Scientist: The target is a DUF4326 domain-containing protein from Alphaproteobacteria: MMPQRIQLKRTKGWRLPADAVKVDRSTRWGNPWRVGEPDITDAAEAVRRFAHAVEGFMSNGSYCRPVAHPDSHIGRIISGIGDLRGKDLACWCPLDQPCHADVLLRLANRGDERDG

The starting nanobody, numbered sequentially like the target, is: ELQLVESGGGLVQAGGSLTVSCAASGDISGIDNMGWSRQAPGKERELVAEISSRGGTYYADTVKGRFTISRDNAKNTLYLQMNSLKPEDTAMYYCAAIQEIREYNFERHWGQGTQVTVSG

Folding the sequences together gives this model.
């Protein structure tokens, strides 16, 4: 079964599934870029900034890999991403909205294409 | 608390160069990515350049090839070298830093800004 994004809920009786991992801002997996900062006007931009930091980006036709200090927040995400492989990832974001959990799902489960 | 103070702004003719600086002081522990954003009157603040704690850089397409971000960790100072300046680069330039305050609790901090005005 393909790992999925889950929305955290505060309703009575709701529990995080046993194999799911919280990735919200209270965890080591949180997105430090949030809507409401002067240069971040919507969720898509917040997620784009996160994706650039942990996945890298294309610039001038070339792939620019992420470069982060291993003891930094971003560096710890990159180095620990294997811990999320195969796991459902939970955050507060509505499922129909952009969320950094989608970036983490993609990064954790990409297989062996790292050679490319 | 962390303080960011920009300096080096001014009036420059089109085609000219300028370096702006951002000094970090106070509680500098836990600083991660630092960067420059700019805001022209009546416009949204936009990312210009960002640098990771290990020197990885990002540039907005509008400044790529003309601007260089750098960071001196020994002096806790961030720089933006701006070459081939254009009138559309006119803006207030703000320094920003991500800081981890407590385990998994991080905030972005902003300086007061330094004005860059490109004439001609």
């Amino acid at each position: 079964m393909m790992p999925q994004r889950i929305q955290l809920k505060r309703t009575k009786g709701w529990r995080l599934p046993a194999d799911a991992v919280k990735v919200d801002r209270s965890t080591r997996w949180g997105n430090p870029w949030r809507v409401g900062e002067p240069d971040i006007t919507d969720a898509a931009e917040a997620v784009r900034r996160f994706a650039h930091a942990v996945e890298g980006f294309m610039s001038n036709g070339s792939y620019c890999r992420p470069v982060a200090h291993p003891d930094s927040h971003i560096g710890r995400i990159i180095s620990g991403i294997g811990d999320l492989r195969g796991k459902d990832l939970a955050c507060w974001c509505p499922l129909d909205q952009p969320c950094h959990a989608d970036v983490l799902l993609r990064l954790a489960n990409r297989g062996d294409e790292r050679d490319g | 608390e962390l303080q960011l103070v920009e300096s080096g702004g001014g009036l420059v003719q089109a085609g000219g160069s300028l370096t702006v600086s951002c000094a970090a002081s106070g509680d500098i522990s836990g600083i991660d990515n630092m960067g420059w954003s700019r805001q022209a009157p009546g416009k949204e603040r936009e990312l210009v350049a960002e640098i990771s704690s290990r020197g990885g850089t990002y540039y907005a397409d509008t400044v790529k090839g003309r601007f260089t971000i750098s960071r001196d960790n020994a002096k806790n100072t961030l720089y933006l070298q701006m070459n081939s300046l254009k009138p559309e680069d006119t803006a207030m330039y703000y320094c920003a830093a991500i800081q981890e305050i407590r385990e998994y609790n991080f905030e972005r901090h902003w300086g007061q800004g330094t004005q860059v005005t490109v004439s001609g």

How does it sit?

Colleague: Every structure and outcome here is computed, not measured in an assay. The binder's CDR3 lies against target Pro32, Trp33 and His73, its CDR2 follows the target's Val67 to His69 loop, and its framework meets target Glu37 to Asp39. Each round modifies the best design so far, the reference.

Scientist: Would I98Y help or hurt the interaction?

Colleague: Hurt badly, by prediction. Binder Ile98 rests against target Pro32 and Trp33. Tyrosine may be too bulky there, though the variant has no reliable pose to check.

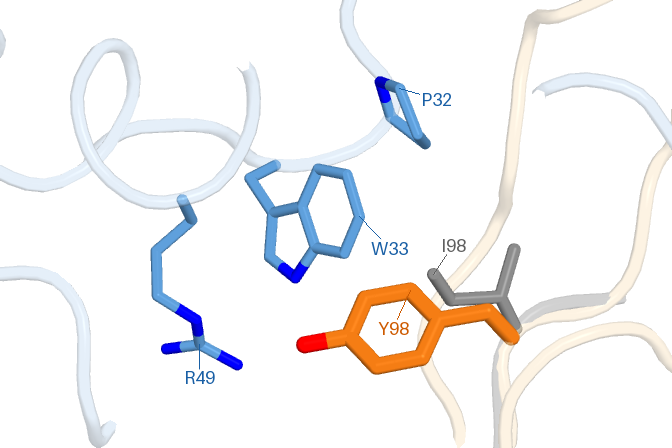
I98Y overlaid on the earlier pose, with the old side chain gray, the new orange, and target Pro32, Trp33 and Arg49 blue. Each close-up shows one of several predicted models, with close polar atoms joined by dashes; the description keeps to bonds found in a majority of the models.

Scientist: Does Y58V reduce the binder's hold?

Colleague: Yes, the predicted hold weakens. Binder Tyr58 lies against target His52 and Phe57. Valine probably cannot replace that aromatic surface, but its placement is uncertain.

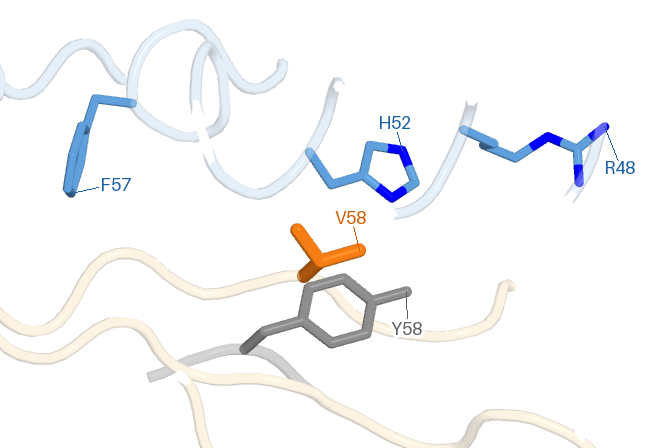
Y58V with target Arg48, His52 and Phe57.

Scientist: Would R54S/R108L improve on the reference?

Colleague: No, a large predicted setback. Binder Arg54 lines target Val67 to His69, while binder Arg108 forms a salt bridge with target Asp39. Leucine cannot keep that bridge, but with paired swaps and no dependable pose, neither can be blamed alone.

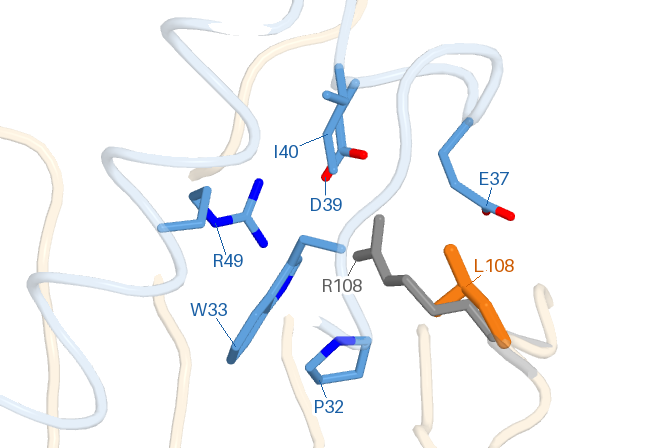
R108L overlaid on the earlier pose, with target Glu37, Asp39 and Arg49.

Scientist: Would R54F/I98P help or hurt?

Colleague: It is predicted to hurt greatly. These binder positions meet the target's Val67 loop and Pro32/Trp33 patch, respectively. Proline might distort CDR3, but no trustworthy pose emerges, and either swap could be responsible.

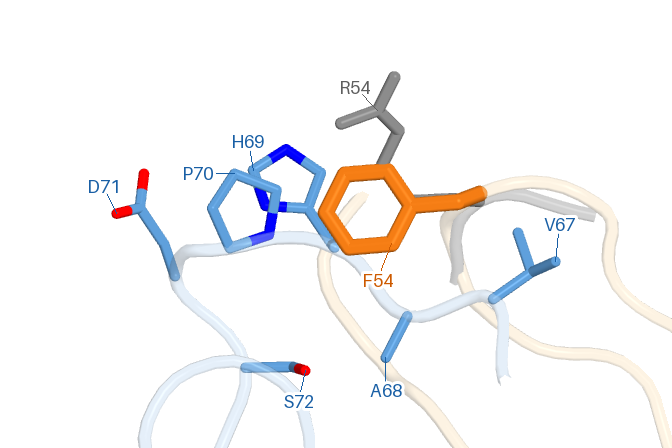
R54F overlaid on the earlier pose, with target Val67, Ala68 and His69.

Scientist: Does E100T loosen the hold?

Colleague: No, the modelled hold is about the same. Binder Glu100's salt bridge to target Arg76 gives way to threonine touching target Ser72 and His73 and hydrogen-bonding to the latter's backbone. The trade seems even, and the start remains the reference.

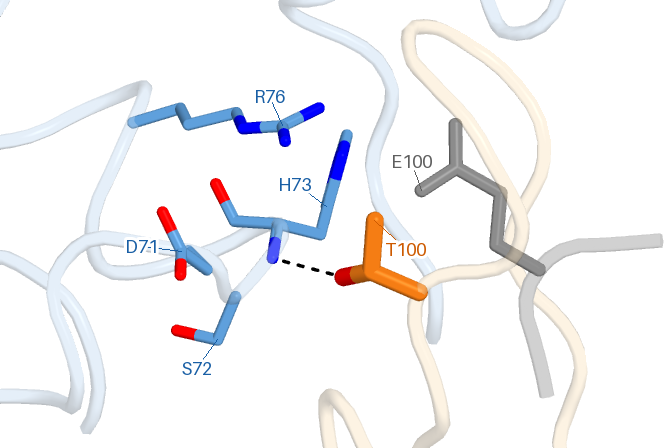
E100T with target Ser72, His73 and Arg76.

Scientist: Would moving to D32E be an improvement?

Colleague: Yes, a large predicted one, and it becomes the reference. Binder Asp32, in CDR1, only grazes target Ser72 to Ile74. Glutamate settles against Ser72 and His73 and hydrogen-bonds to the His73 backbone. The charge is unchanged, so the extra carbon's reach probably matters.

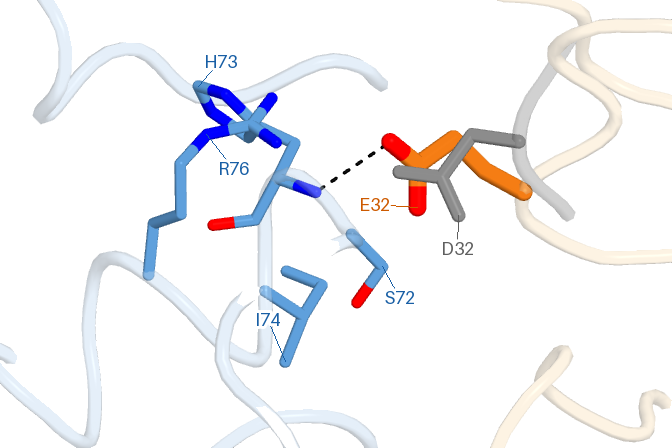
D32E with target Ser72, His73 and Ile74.

Scientist: Does G56S help or hurt?

Colleague: It helps in the prediction and is carried forward. Binder Gly56, in CDR2, has no consistent partner, whereas serine hydrogen-bonds to target His52 through both backbone and side chain, plausibly anchoring the loop. Binder Asn33 also gains contact with target Ala53.

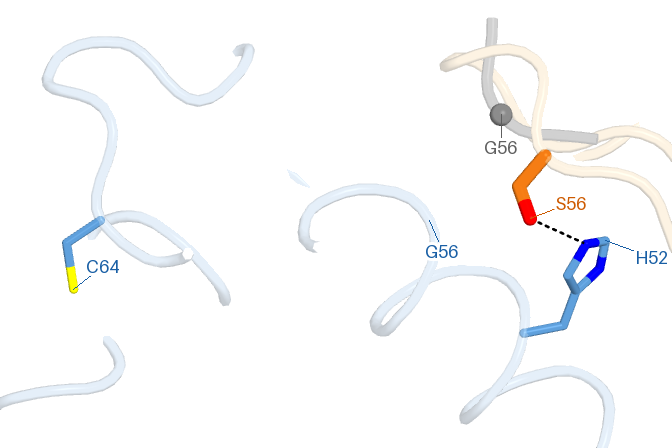
G56S with target His52, Gly56 and Cys64.

Scientist: Does R54T weaken the grip?

Colleague: No, the expected grip hardly changes, so the reference stays. Binder Arg54 now lies against target Gly56 and Phe57; threonine meets target Phe57 and Ile74 in a shifted pose. Binder Glu50 loses its bonds to target Arg48 and His52, perhaps offset by new contacts around target Ser72.

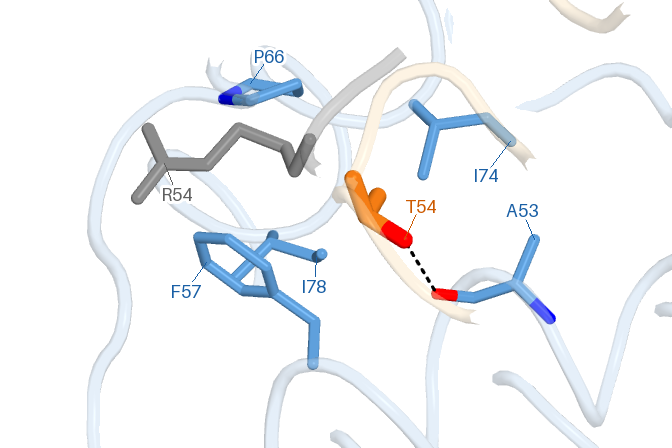
R54T, with the old binder overlaid on the new pose, near target Phe57 and Ile74.

Scientist: Would E32Y/I98L improve on the reference?

Colleague: No, a major computed setback. Binder Leu98 keeps isoleucine's contacts with target Pro32 and Trp33. At binder position 32, tyrosine retains the bond to target His73's backbone but loses glutamate's current bond to target Ile74's backbone and its Trp33 contact. That points toward tyrosine, though this round doesn't isolate it.

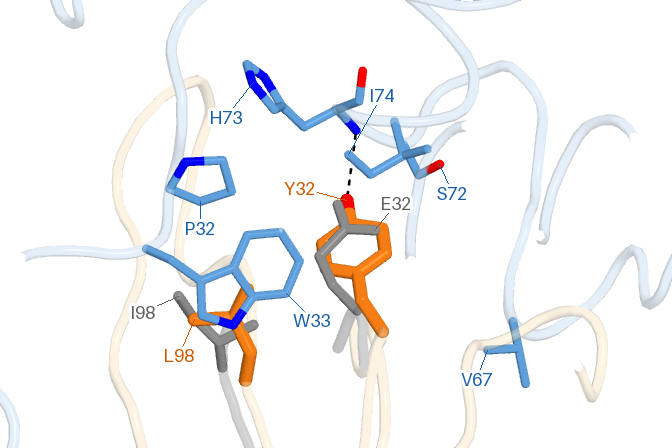
E32Y/I98L with target Pro32, Trp33, His73 and Ile74.

Scientist: Would I98F help or hurt?

Colleague: Hurt, with a steep predicted drop. Phenylalanine still touches target Trp33 but loses Pro32. Taken with tyrosine's result here, that suggests this hydrophobic patch accommodates a branched side chain better than an aromatic ring.

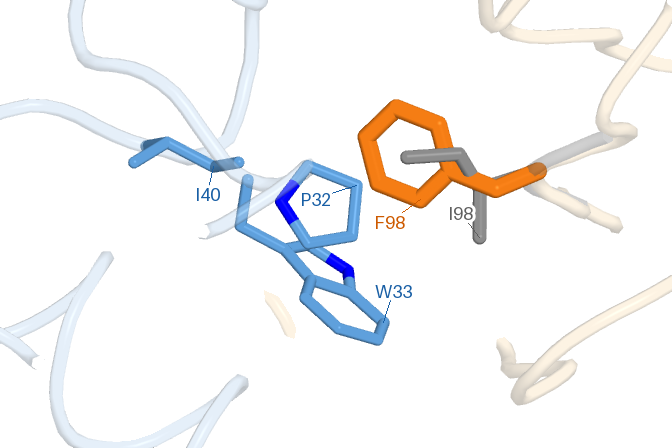
I98F with target Pro32, Trp33 and Ile40.

Scientist: Does N33L reduce the hold?

Colleague: Yes, the predicted hold falls sharply. Binder Asn33, in CDR1, touches target Trp33 and Ala53; leucine keeps only Trp33, and the pose shifts. Several of the accompanying losses also occur harmlessly with R54T, so contacts don't fully explain the drop.

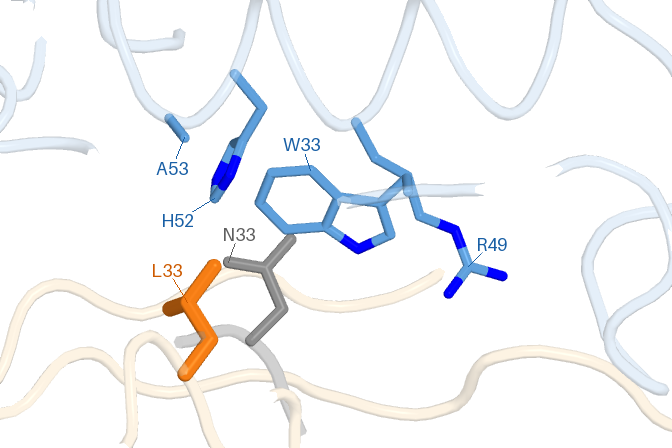
N33L with target Trp33, His52 and Ala53.

Scientist: Would E32D be a step up?

Colleague: No, a large step down in the prediction. Aspartate still touches target Ile74 but loses Trp33 and the hydrogen bonds to the target's His73 and Ile74 backbone. Again, the shorter acid seems to lack the reach.

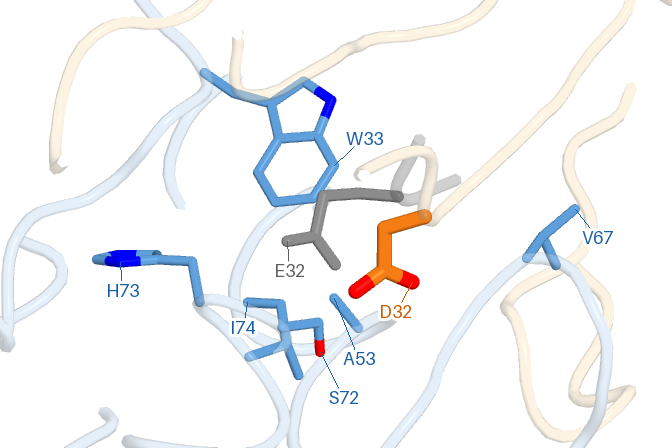
E32D with target Trp33, His73 and Ile74.

Scientist: Would R54G/I98L help or hurt?

Colleague: Help, as modelled, and both swaps join the reference. Binder position 54 gives up target Gly56 and Phe57 and only brushes the Val67 loop, while binder Leu98 keeps target Pro32 and Trp33. The pose shifts: binder Glu32 gains contact with target Ser72 and His73, and binder Glu50 loses its salt bridges to target Arg48 and Arg49. Glycine's flexibility may let CDR2 resettle, but neither swap earns separate credit.

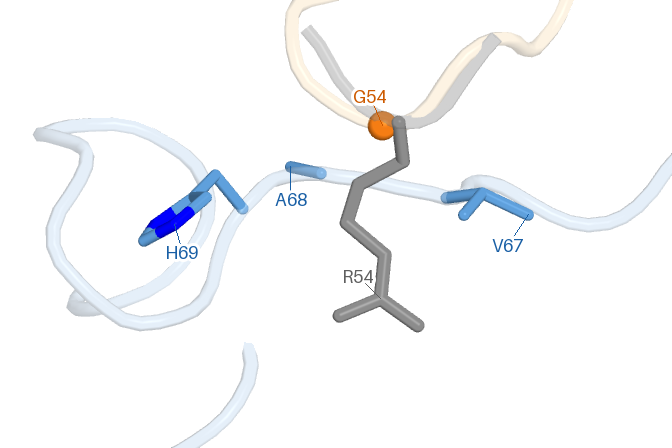
R54G, with the old binder overlaid on the new pose, near target Val67, Ala68 and His69.

Scientist: Does S53G/R108K loosen the hold?

Colleague: Yes, the computed hold is reduced. Binder Ser53's hydrogen bond to the backbone of target His69 disappears, while lysine preserves the bridge to target Asp39. The pose shifts, and binder Ser52 and Ser56 lose their bonds to target Val67's backbone. A loosened CDR2 is a plausible cause, though lysine may contribute.

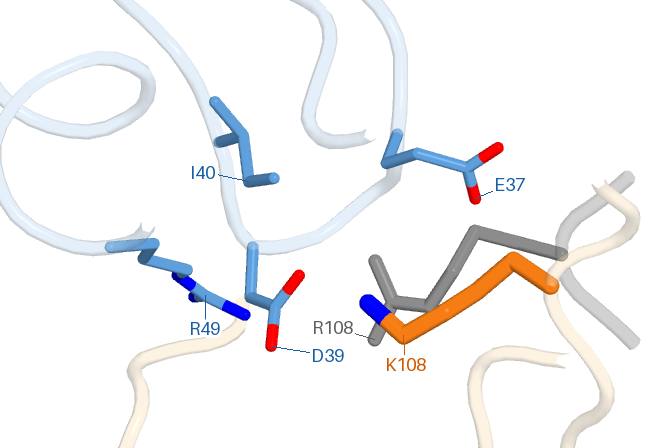
R108K with target Glu37, Asp39 and Arg49.

Scientist: Would I101P improve on the reference?

Colleague: No, a predicted setback. Neither residue at this CDR3 position keeps contact with the target, so contacts don't explain it. Proline may restrict the loop's shape.

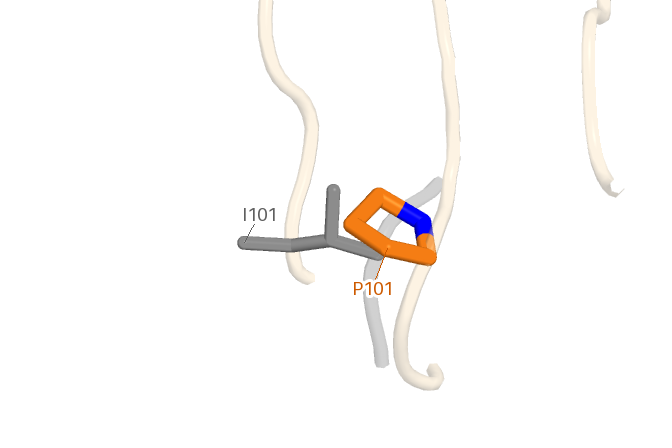
I101P, with no target residue close enough to draw.

Scientist: Would R108W help or hurt?

Colleague: Neither, really, by prediction, so the reference stands. Binder Arg108 bridges to target Asp39 but sits near the positive target Arg49. Tryptophan sheds both attraction and repulsion, rests against target Trp33 and Glu37, and hydrogen-bonds to target Pro32's backbone. Those changes may cancel out.

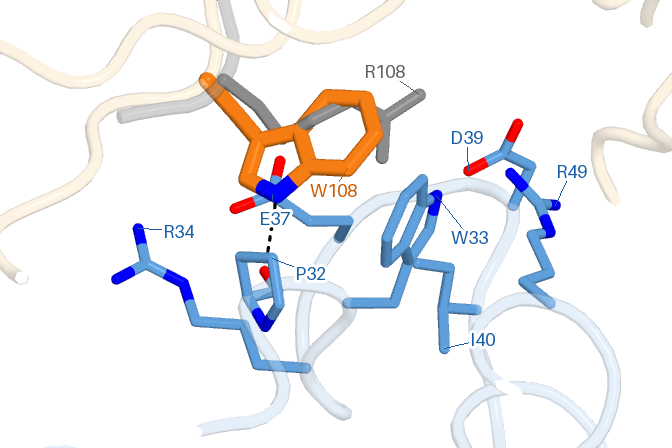
R108W with target Pro32, Trp33, Glu37, Asp39 and Arg49.

Scientist: Which design is best overall?

Colleague: The one carrying D32E/R54G/G56S/I98L, which is predicted to be far better than the start and has a confidently modelled interface: ELQLVESGGGLVQAGGSLTVSCAASGDISGIENMGWSRQAPGKERELVAEISSGGSTYYADTVKGRFTISRDNAKNTLYLQMNSLKPEDTAMYYCAALQEIREYNFERHWGQGTQVTVSG

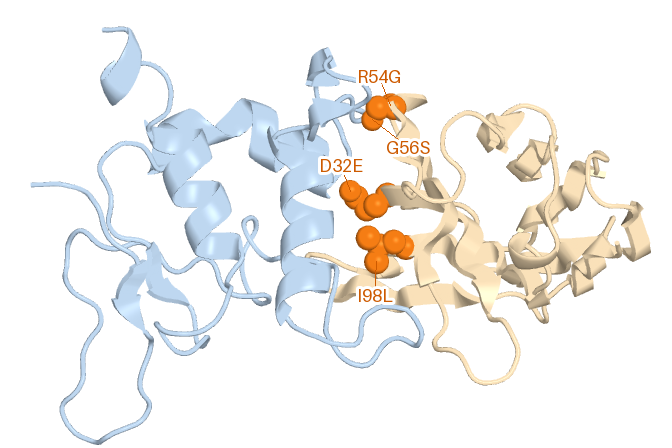
The final complex, with the target pale blue, the binder pale orange and side chains that differ from the start as orange spheres.

Scientist: What does this target want from a binder?

Colleague: Most clearly, the predictions favor glutamate at binder position 32, long enough to hydrogen-bond to the backbone of target His73 and Ile74. At binder position 98 they favor isoleucine or leucine against target Pro32 and Trp33, with binder Asn33 alongside. In CDR2, they favor serines at 52, 53 and 56 bonding to the backbone of the target's Val67 to His69 loop, and aromatic Tyr58 against target His52 and Phe57. Of those serines, only Ser56 has a round to itself.

Binder Ser37, Arg45 and Trp110 cover the target's acidic Glu37 to Asp39 loop, and binder Tyr104 and Phe106 add aromatic contacts, though no round varies them. Binder positions 54, 100 and 108 each tolerate a change in chemistry, so a salt bridge in a model need not be essential.

The predictions disfavor aspartate at binder position 32, aromatic rings at 98, leucine at 33, valine at 58 and proline at 101.